Scientist: The target is Trafficking protein particle complex subunit 2-like protein, from Neocallimastigaceae.

Target sequence: MSLTAALNTLTKISCVAIIGKMNNPMFIKNYSNEVDELKFHYLANISCDLIEAKINQTKYNDSYLGLLYIMEDLAVYGYLTNTKMKIIIILTISINPVKDMEMKQIFKKVHGVYSNLISNPFYDPDSRNTITSTSFIKGVDKIVNTSFQNDVSYS

Starting minibinder: SSALIRARHREFMERMRENIEKFKELKRELEEEGIDPDSPEAVEIQLEFVRSFKRLYWGVVLLEQELGEPPHPEAERLVREFRELVS

In silico complex, binder last:
């Protein structure tokens, strides 16, 4: 990899995880070709602990929790719904900053896809431990594929 | 508790400056010794500076979030300087 290519590597979503209020994994998808899936399970578990600690010690009024921590070349962001479901999005680090509004919008889109799933009268919420819905997975894939990868963002 | 976070923020900013200065020194040494900066060994050494700078910068971002403060203009200046150094 050249120095210029390394410097201009774009921010990308490497993992999306949804964790239930009982800290049960409901969805973890690896969008990276380079990171082992077991590492993302580890990072999601750490994120749950940090989210719980942040809730207990801060007076926040927003579902968006922001950047939780950084490990190696990965930046981990958190979001807590009003039903205590946790959404975790892990980015590959770039030198270009990510705006909080942009990140908040991505979380709202992911939460929206989940909300649409559970509002379907034919969806069984009691099968809730693992999300296998194709429409949900495709919805998240679309958000990942359209975030941070706009040609305008490159220029 | 914000005094410790502010001290860490200053420390990380200083380490960004140090990274830039040592990277400039490396580039001068490569030139003086006639080493191709695009050789595999030279590229790998320079990539460590890039990786280190990225991590320091994201540490600054995290610390500023913890302080509840907007991005520091000096951090943005250091990023621009680093980009020029790499290009």
């Amino acid at each position: 990899m050249s120095l210029t290519a390394a410097l201009n590597t774009l921010t990308k979503i490497s993992c999306v995880a949804i964790i239930g209020k009982m800290n049960n994994p409901m969805f973890i998808k690896n969008y990276s070709n380079e990171v082992d899936e077991l590492k993302f399970h580890y990072l999601a578990n750490i994120s749950c602990d940090l989210i719980e600690a942040k809730i207990n010690q801060t007076k926040y009024n927003d579902s968006y929790l922001g950047l939780l921590y950084i490990m190696e070349d990965l930046a981990v962001y958190g979001y807590l719904t009003n039903t205590k479901m946790k959404i975790i999005i892990i980015l590959t680090i770039s030198i270009n900053p990510v705006k909080d509004m942009e990140m908040k919008q991505i979380f709202k889109k992911v939460h929206g896809v989940y909300s649409n799933l559970i509002s379907n009268p034919f969806y069984d919420p009691d099968s809730r431990n693992t999300i296998t819905s194709t429409s949900f997975i495709k919805g998240v894939d679309k958000i990942v594929n359209t975030s941070f990868q706009n040609d305008v963002s490159y220029s | 508790s914000s005094a410790l976070i502010r001290a860490r923020h200053r420390e990380f900013m200083e380490r960004m400056r140090e990274n830039i200065e040592k990277f400039k020194e490396l580039k001068r040494e490569l030139e003086e010794e006639g080493i191709d900066p695009d050789s595999p060994e030279a590229v790998e050494i320079q990539l460590e500076f890039v990786r280190s700078f990225k991590r320091l910068y994201w540490g600054v971002v995290l610390l500023e979030q913890e302080l509840g403060e907007p991005p520091h203009p000096e951090a943005e200046r250091l990023v621009r300087e680093f980009r020029e150094l790499v290009s």

Colleague: All structures and outcomes here are computed rather than measured, with each swap judged by how a prediction rates the interface.

Scientist: What does Q65W do, in the binder's second helix?

Colleague: It comes out behind in the prediction. Gln65 lies against the target's Gly66 and Leu67 and hydrogen-bonds to the Leu67 backbone. With tryptophan, the binder cannot be placed reliably. A slim polar side chain probably suits this strand better than a bulky ring.

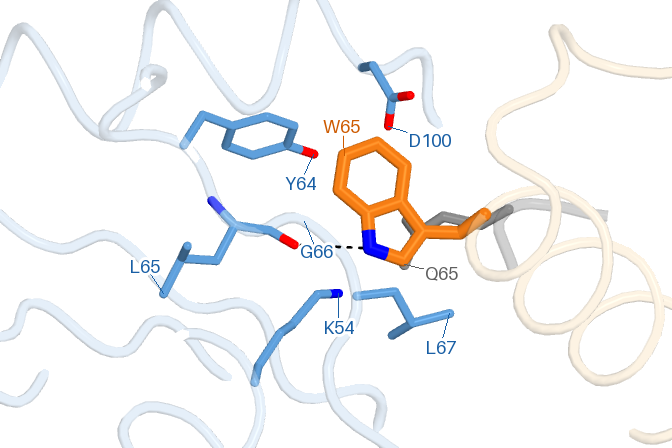
Q65W near the target's Gly66 and Leu67, with the old side chain gray, the new one orange and target residues blue. Dashes in these pictures mark polar contacts in a single prediction; the text follows the consensus of the predictions, so the two can differ.

Scientist: And L47Y+K54R, in the same helix?

Colleague: Predicted affinity is essentially unchanged, so the starting design stays. Tyr47 adds the target's Ala6 to leucine's contact with Leu3, and Arg54 reaches beyond Ile95 to Asp73 and Ser94. However, the binder's Arg55 loses its salt bridge to Asp73, and its Trp58 leaves Tyr77. Gains and losses may cancel.

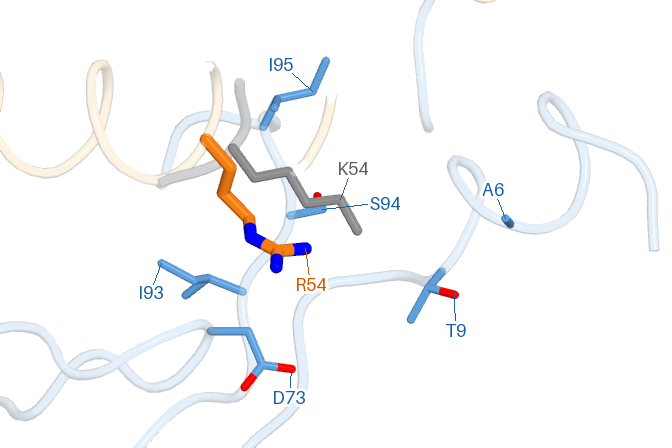
K54R with the target's Asp73, Ser94 and Ile95.

Scientist: What about L47V?

Colleague: The predicted effect is positive, and this becomes the working design. Valine keeps the target's Leu3 and adds Ala6. The binder's Val50 also gains Ala6 and its Val61 gains Pro97, although Trp58 loses Val98 and Arg83 its hydrogen bond to Asn96. The shorter side chain may let the helices sit closer.

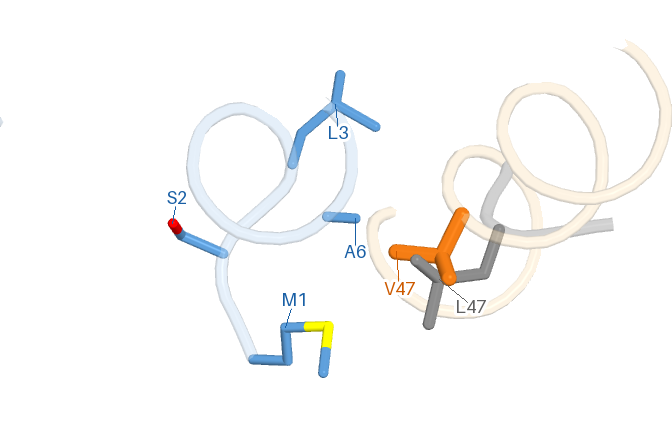
L47V beside the target's Leu3 and Ala6.

Scientist: How does R83N fare, in the third helix?

Colleague: Predicted affinity falls sharply. Arg83 rests against the target's Leu7 and hydrogen-bonds to Asn8, whereas asparagine touches only Ile95. The binder's Val47 and Val50 also leave Ala6. Asparagine may be too short to hold this side of the interface in place.

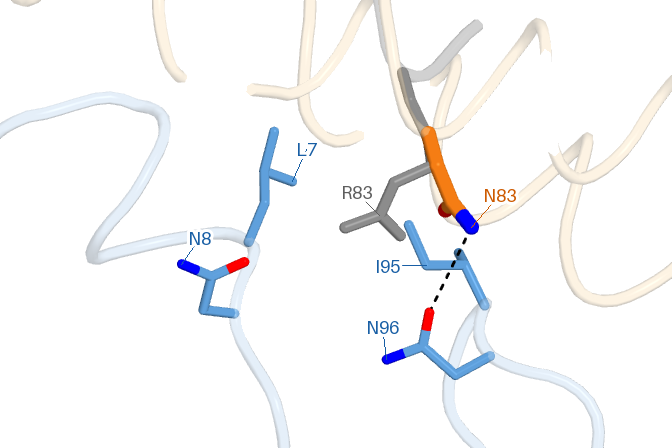
R83N among the target's Leu7, Asn8 and Ile95.

Scientist: What happens with W58F, in the second helix?

Colleague: That design comes out behind in the prediction. Trp58 nestles among the target's Leu67, Ile70, Ala75, Tyr77, Ile93 and Pro97, and hydrogen-bonds to the Ser94 backbone. Phenylalanine picks up Val98 but loses Leu67, Tyr77, Pro97 and the bond. This hydrophobic pocket seems to favor tryptophan's larger ring and its NH donor.

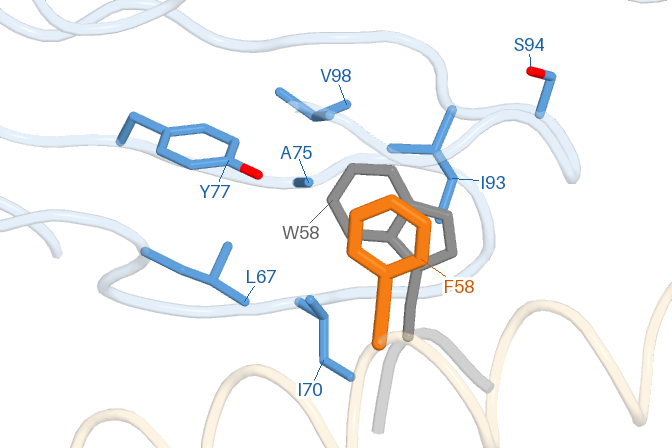
W58F with the target's Ile70, Tyr77, Ile93 and Ser94.

Scientist: And F53W+V86P, in the second and third helices?

Colleague: The predicted effect is negative. Trp53 still meets the target's Ile95, and Pro86 still meets Leu3 and Leu7, but the binder's Lys54 loses a hydrogen bond to the Ala6 backbone. Proline could disturb the helix end, or tryptophan could crowd its neighbors; this pair cannot tell us which.

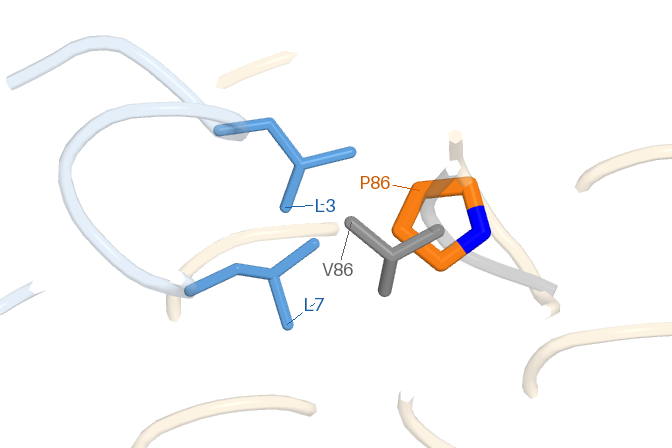
V86P beside the target's Leu3 and Leu7.

Scientist: What comes of K54H+R83Q?

Colleague: The prediction puts it about level with the working design, which stays. The binder shifts, and His54 hydrogen-bonds to the target's Ser94 backbone in place of lysine's bond to Ala6. Gln83 trades Leu7 and Asn8 for Asn96, while the binder's Arg51 and Trp58 reach Asp73. The new placement may compensate, so arginine at 83 is not indispensable.

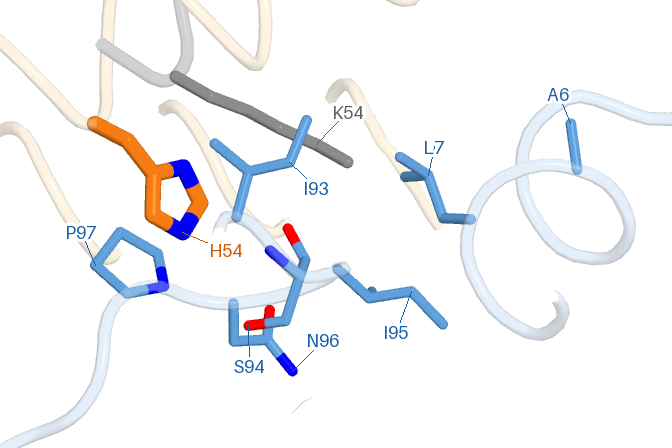
K54H with the target's Ala6, Ile93, Ser94 and Pro97.

Scientist: And K54F?

Colleague: It comes out far behind in the prediction. The binder's Lys54 bonds to the target's Ala6 backbone and runs along Leu7, Ile93, Ser94 and Ile95. Phenylalanine retains only Ile95. Unlike lysine, arginine or histidine, its side chain cannot donate a hydrogen bond, which may be costly beside exposed backbone.

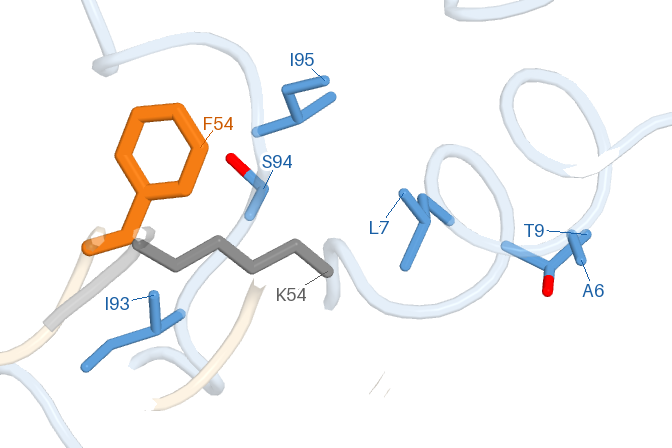
K54F near the target's Ala6, Leu7 and Ile95.

Scientist: What does V50A+F82L do, in the second and third helices?

Colleague: Predicted affinity falls. Val50 covers the target's Ala6 and Leu7, while alanine only grazes Leu7. Leu82 keeps phenylalanine's contact with Leu7 and adds Ile95. Shrinking both side chains probably loosens the hydrophobic fit around the target's N-terminal helix.

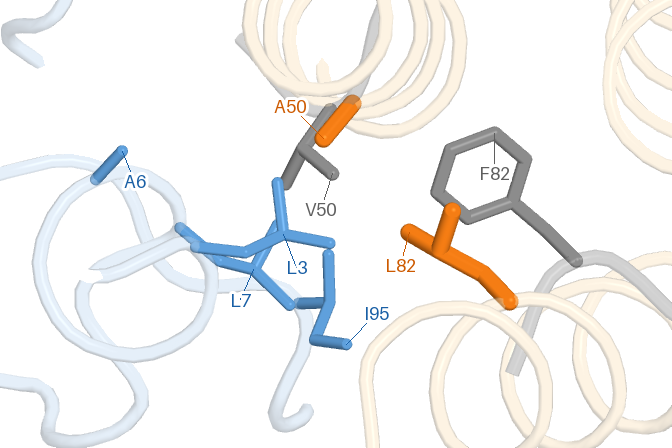
V50A+F82L around the target's Ala6, Leu7 and Ile95.

Scientist: And V50A+F82V?

Colleague: Here too the predicted effect is negative. Ala50 touches the target's Leu7 but not Ala6, and Val82 exchanges Leu7 for Ile95. The binder's Val47 and Lys54 also lose Ala6. V50A is common to both designs, but it never appears alone, so the swaps at 82 may share the cost.

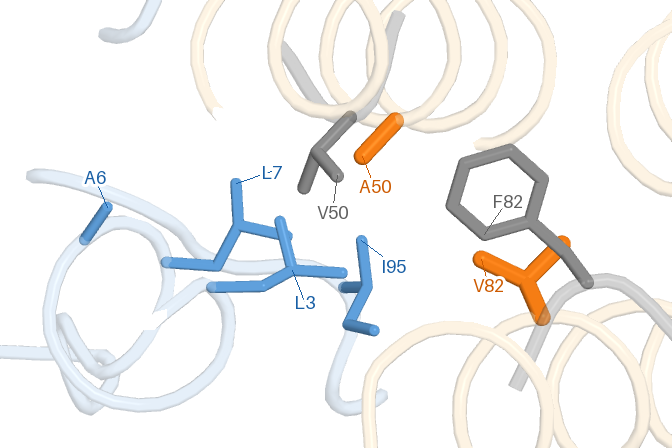
V50A+F82V with the target's Leu3, Ala6, Leu7 and Ile95.

Scientist: How about F12Q+L62Y, in the first and second helices?

Colleague: Predicted affinity rises, and both swaps enter the working design. Position 12 has no lasting contact with the target before or after, and Tyr62 lies against the target's Leu67 as leucine does. The binder's Glu66 gains a salt bridge to the target's Lys54, and the binder's Arg83 regains its bond to Asn96. Those polar links may help, but neither swap can be credited alone.

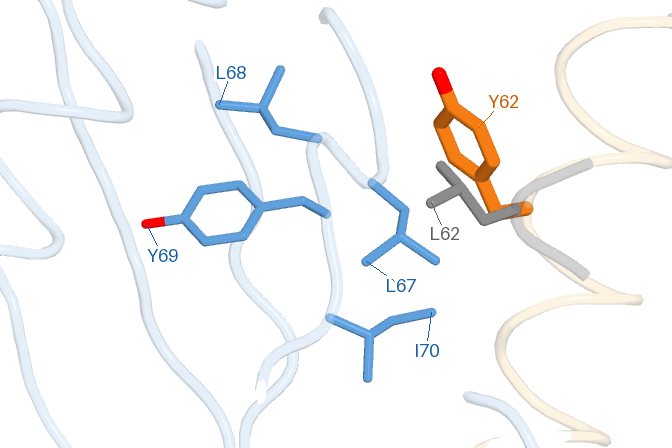
L62Y beside the target's Leu67, Leu68, Tyr69 and Ile70.

Scientist: What about K54Y+Y62E?

Colleague: The predicted effect is strongly negative, and no dependable arrangement of the complex emerges. The swaps remove the lysine that bonds to the target's Ala6 backbone and put a charge where tyrosine covers Leu67. Either could hurt. Tyrosine can donate a hydrogen bond, so any cost at 54 may reflect the bulky ring it shares with phenylalanine.

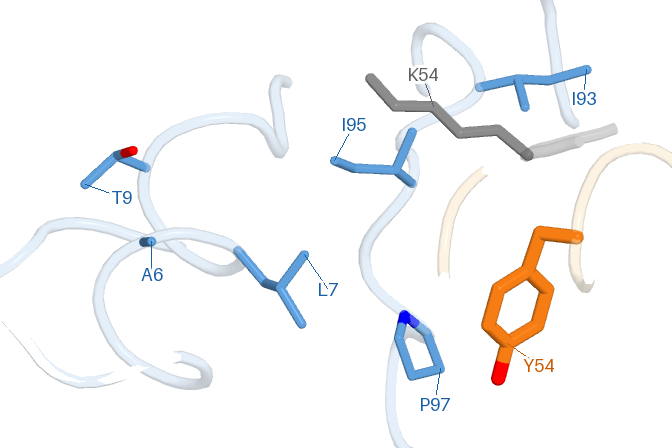
K54Y near the target's Ala6, Leu7 and Ile95.

Scientist: And E66L+V86E?

Colleague: This design comes out far behind in the prediction, and the binder's position is uncertain. Leucine cannot make Glu66's salt bridge to the target's Lys54, and glutamate brings a charge where Val86 meets the target's nonpolar Leu3 and Leu7. Both are plausible mismatches, though their effects cannot be separated.

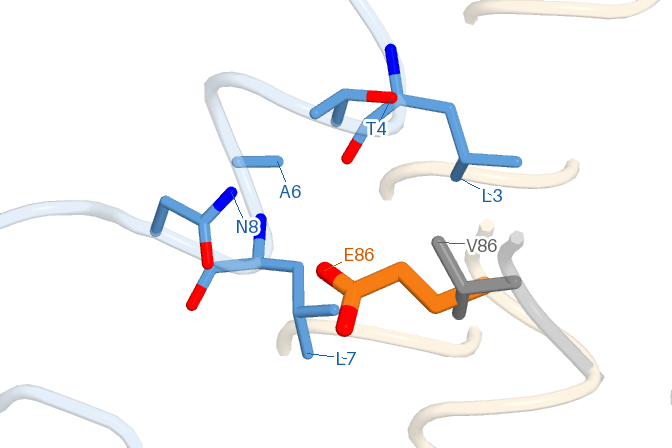
V86E, laid onto the earlier design's pose, near the target's Leu3 and Leu7.

Scientist: What happens with D38N+Y57R, in a loop and the second helix?

Colleague: It comes out ahead in the prediction and becomes the working design. Neither residue at 38 touches the target consistently, and Arg57 rests against the target's Pro97 as tyrosine does. The binder's Trp58 gains Val98 and its Val79 gains Ile95, while its Phe23 leaves Leu3 and its Val50 and Lys54 leave Leu7. These mixed changes don't clearly explain the result.

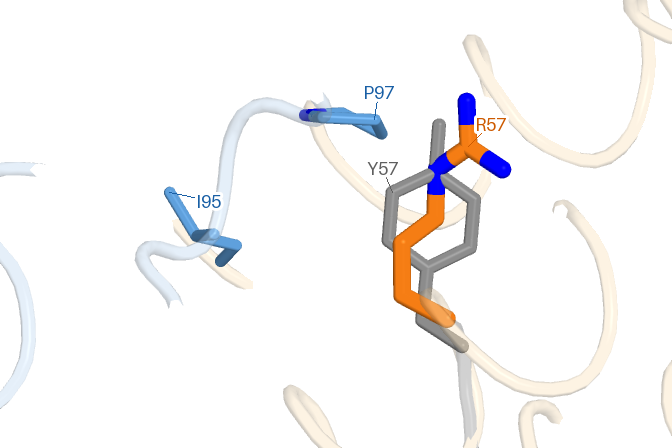
Y57R beside the target's Ile95 and Pro97.

Scientist: And V50I?

Colleague: Predicted affinity holds about steady, so valine stays. Isoleucine keeps the target's Ala6 and reaches Leu3, but the binder's Val47 loses Leu3. The extra carbon seems mostly to take over a neighbor's contact.

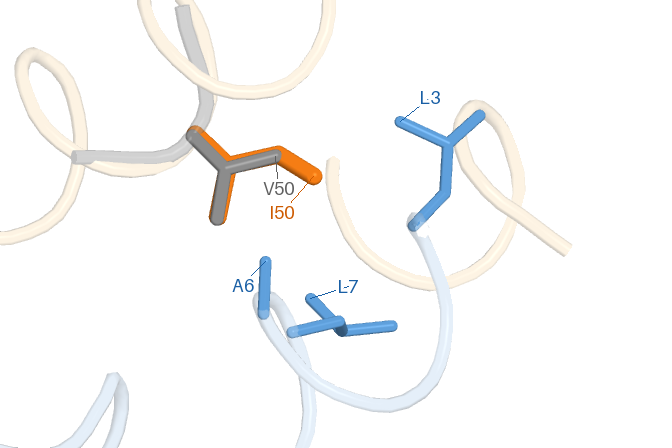
V50I with the target's Leu3, Ala6 and Leu7.

Scientist: Which design is best overall?

Colleague: The one carrying F12Q+D38N+L47V+Y57R+L62Y. It comes out far ahead of the start in the prediction, with a confidently modelled interface.

Final sequence: SSALIRARHREQMERMRENIEKFKELKRELEEEGIDPNSPEAVEIQVEFVRSFKRLRWGVVYLEQELGEPPHPEAERLVREFRELVS

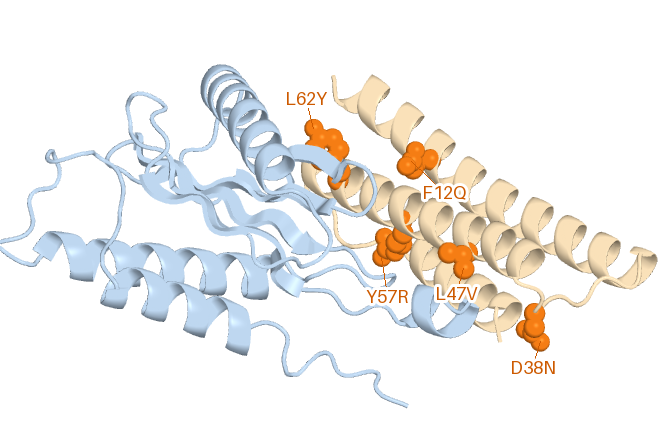
The final complex, with the target pale blue, the binder pale orange and side chains that differ from the start as orange spheres.

Scientist: So what does this target want from a binder?

Colleague: The predictions favor hydrophobic cover with well-placed polar links. The binder's Trp58 fills the pocket around the target's Ile70, Tyr77 and Ile93 and bonds to the Ser94 backbone. Valines at 47, 50 and 86, with Phe82 and the long Arg83, cover the target's Leu3, Ala6 and Leu7. The binder's Phe53 and Val79 meet Ile95, its Arg57 and Val61 meet Pro97, and its Tyr62 meets Leu67.

For polar links, they favor Gln65 at the target's Leu67 backbone and lysine at binder position 54, where arginine and histidine are tolerated in paired swaps. The modelled salt bridges join the binder's Arg55 to the target's Asp73, and the binder's Glu66 to the target's Lys54.

They argue against phenylalanine at binder positions 54 or 58, tryptophan at 65 and asparagine at 83. On the weaker evidence of paired swaps, they also disfavor shrinking 50 and 82, tryptophan at 53, tyrosine at 54, glutamate at 62 or 86, leucine at 66 and proline at 86.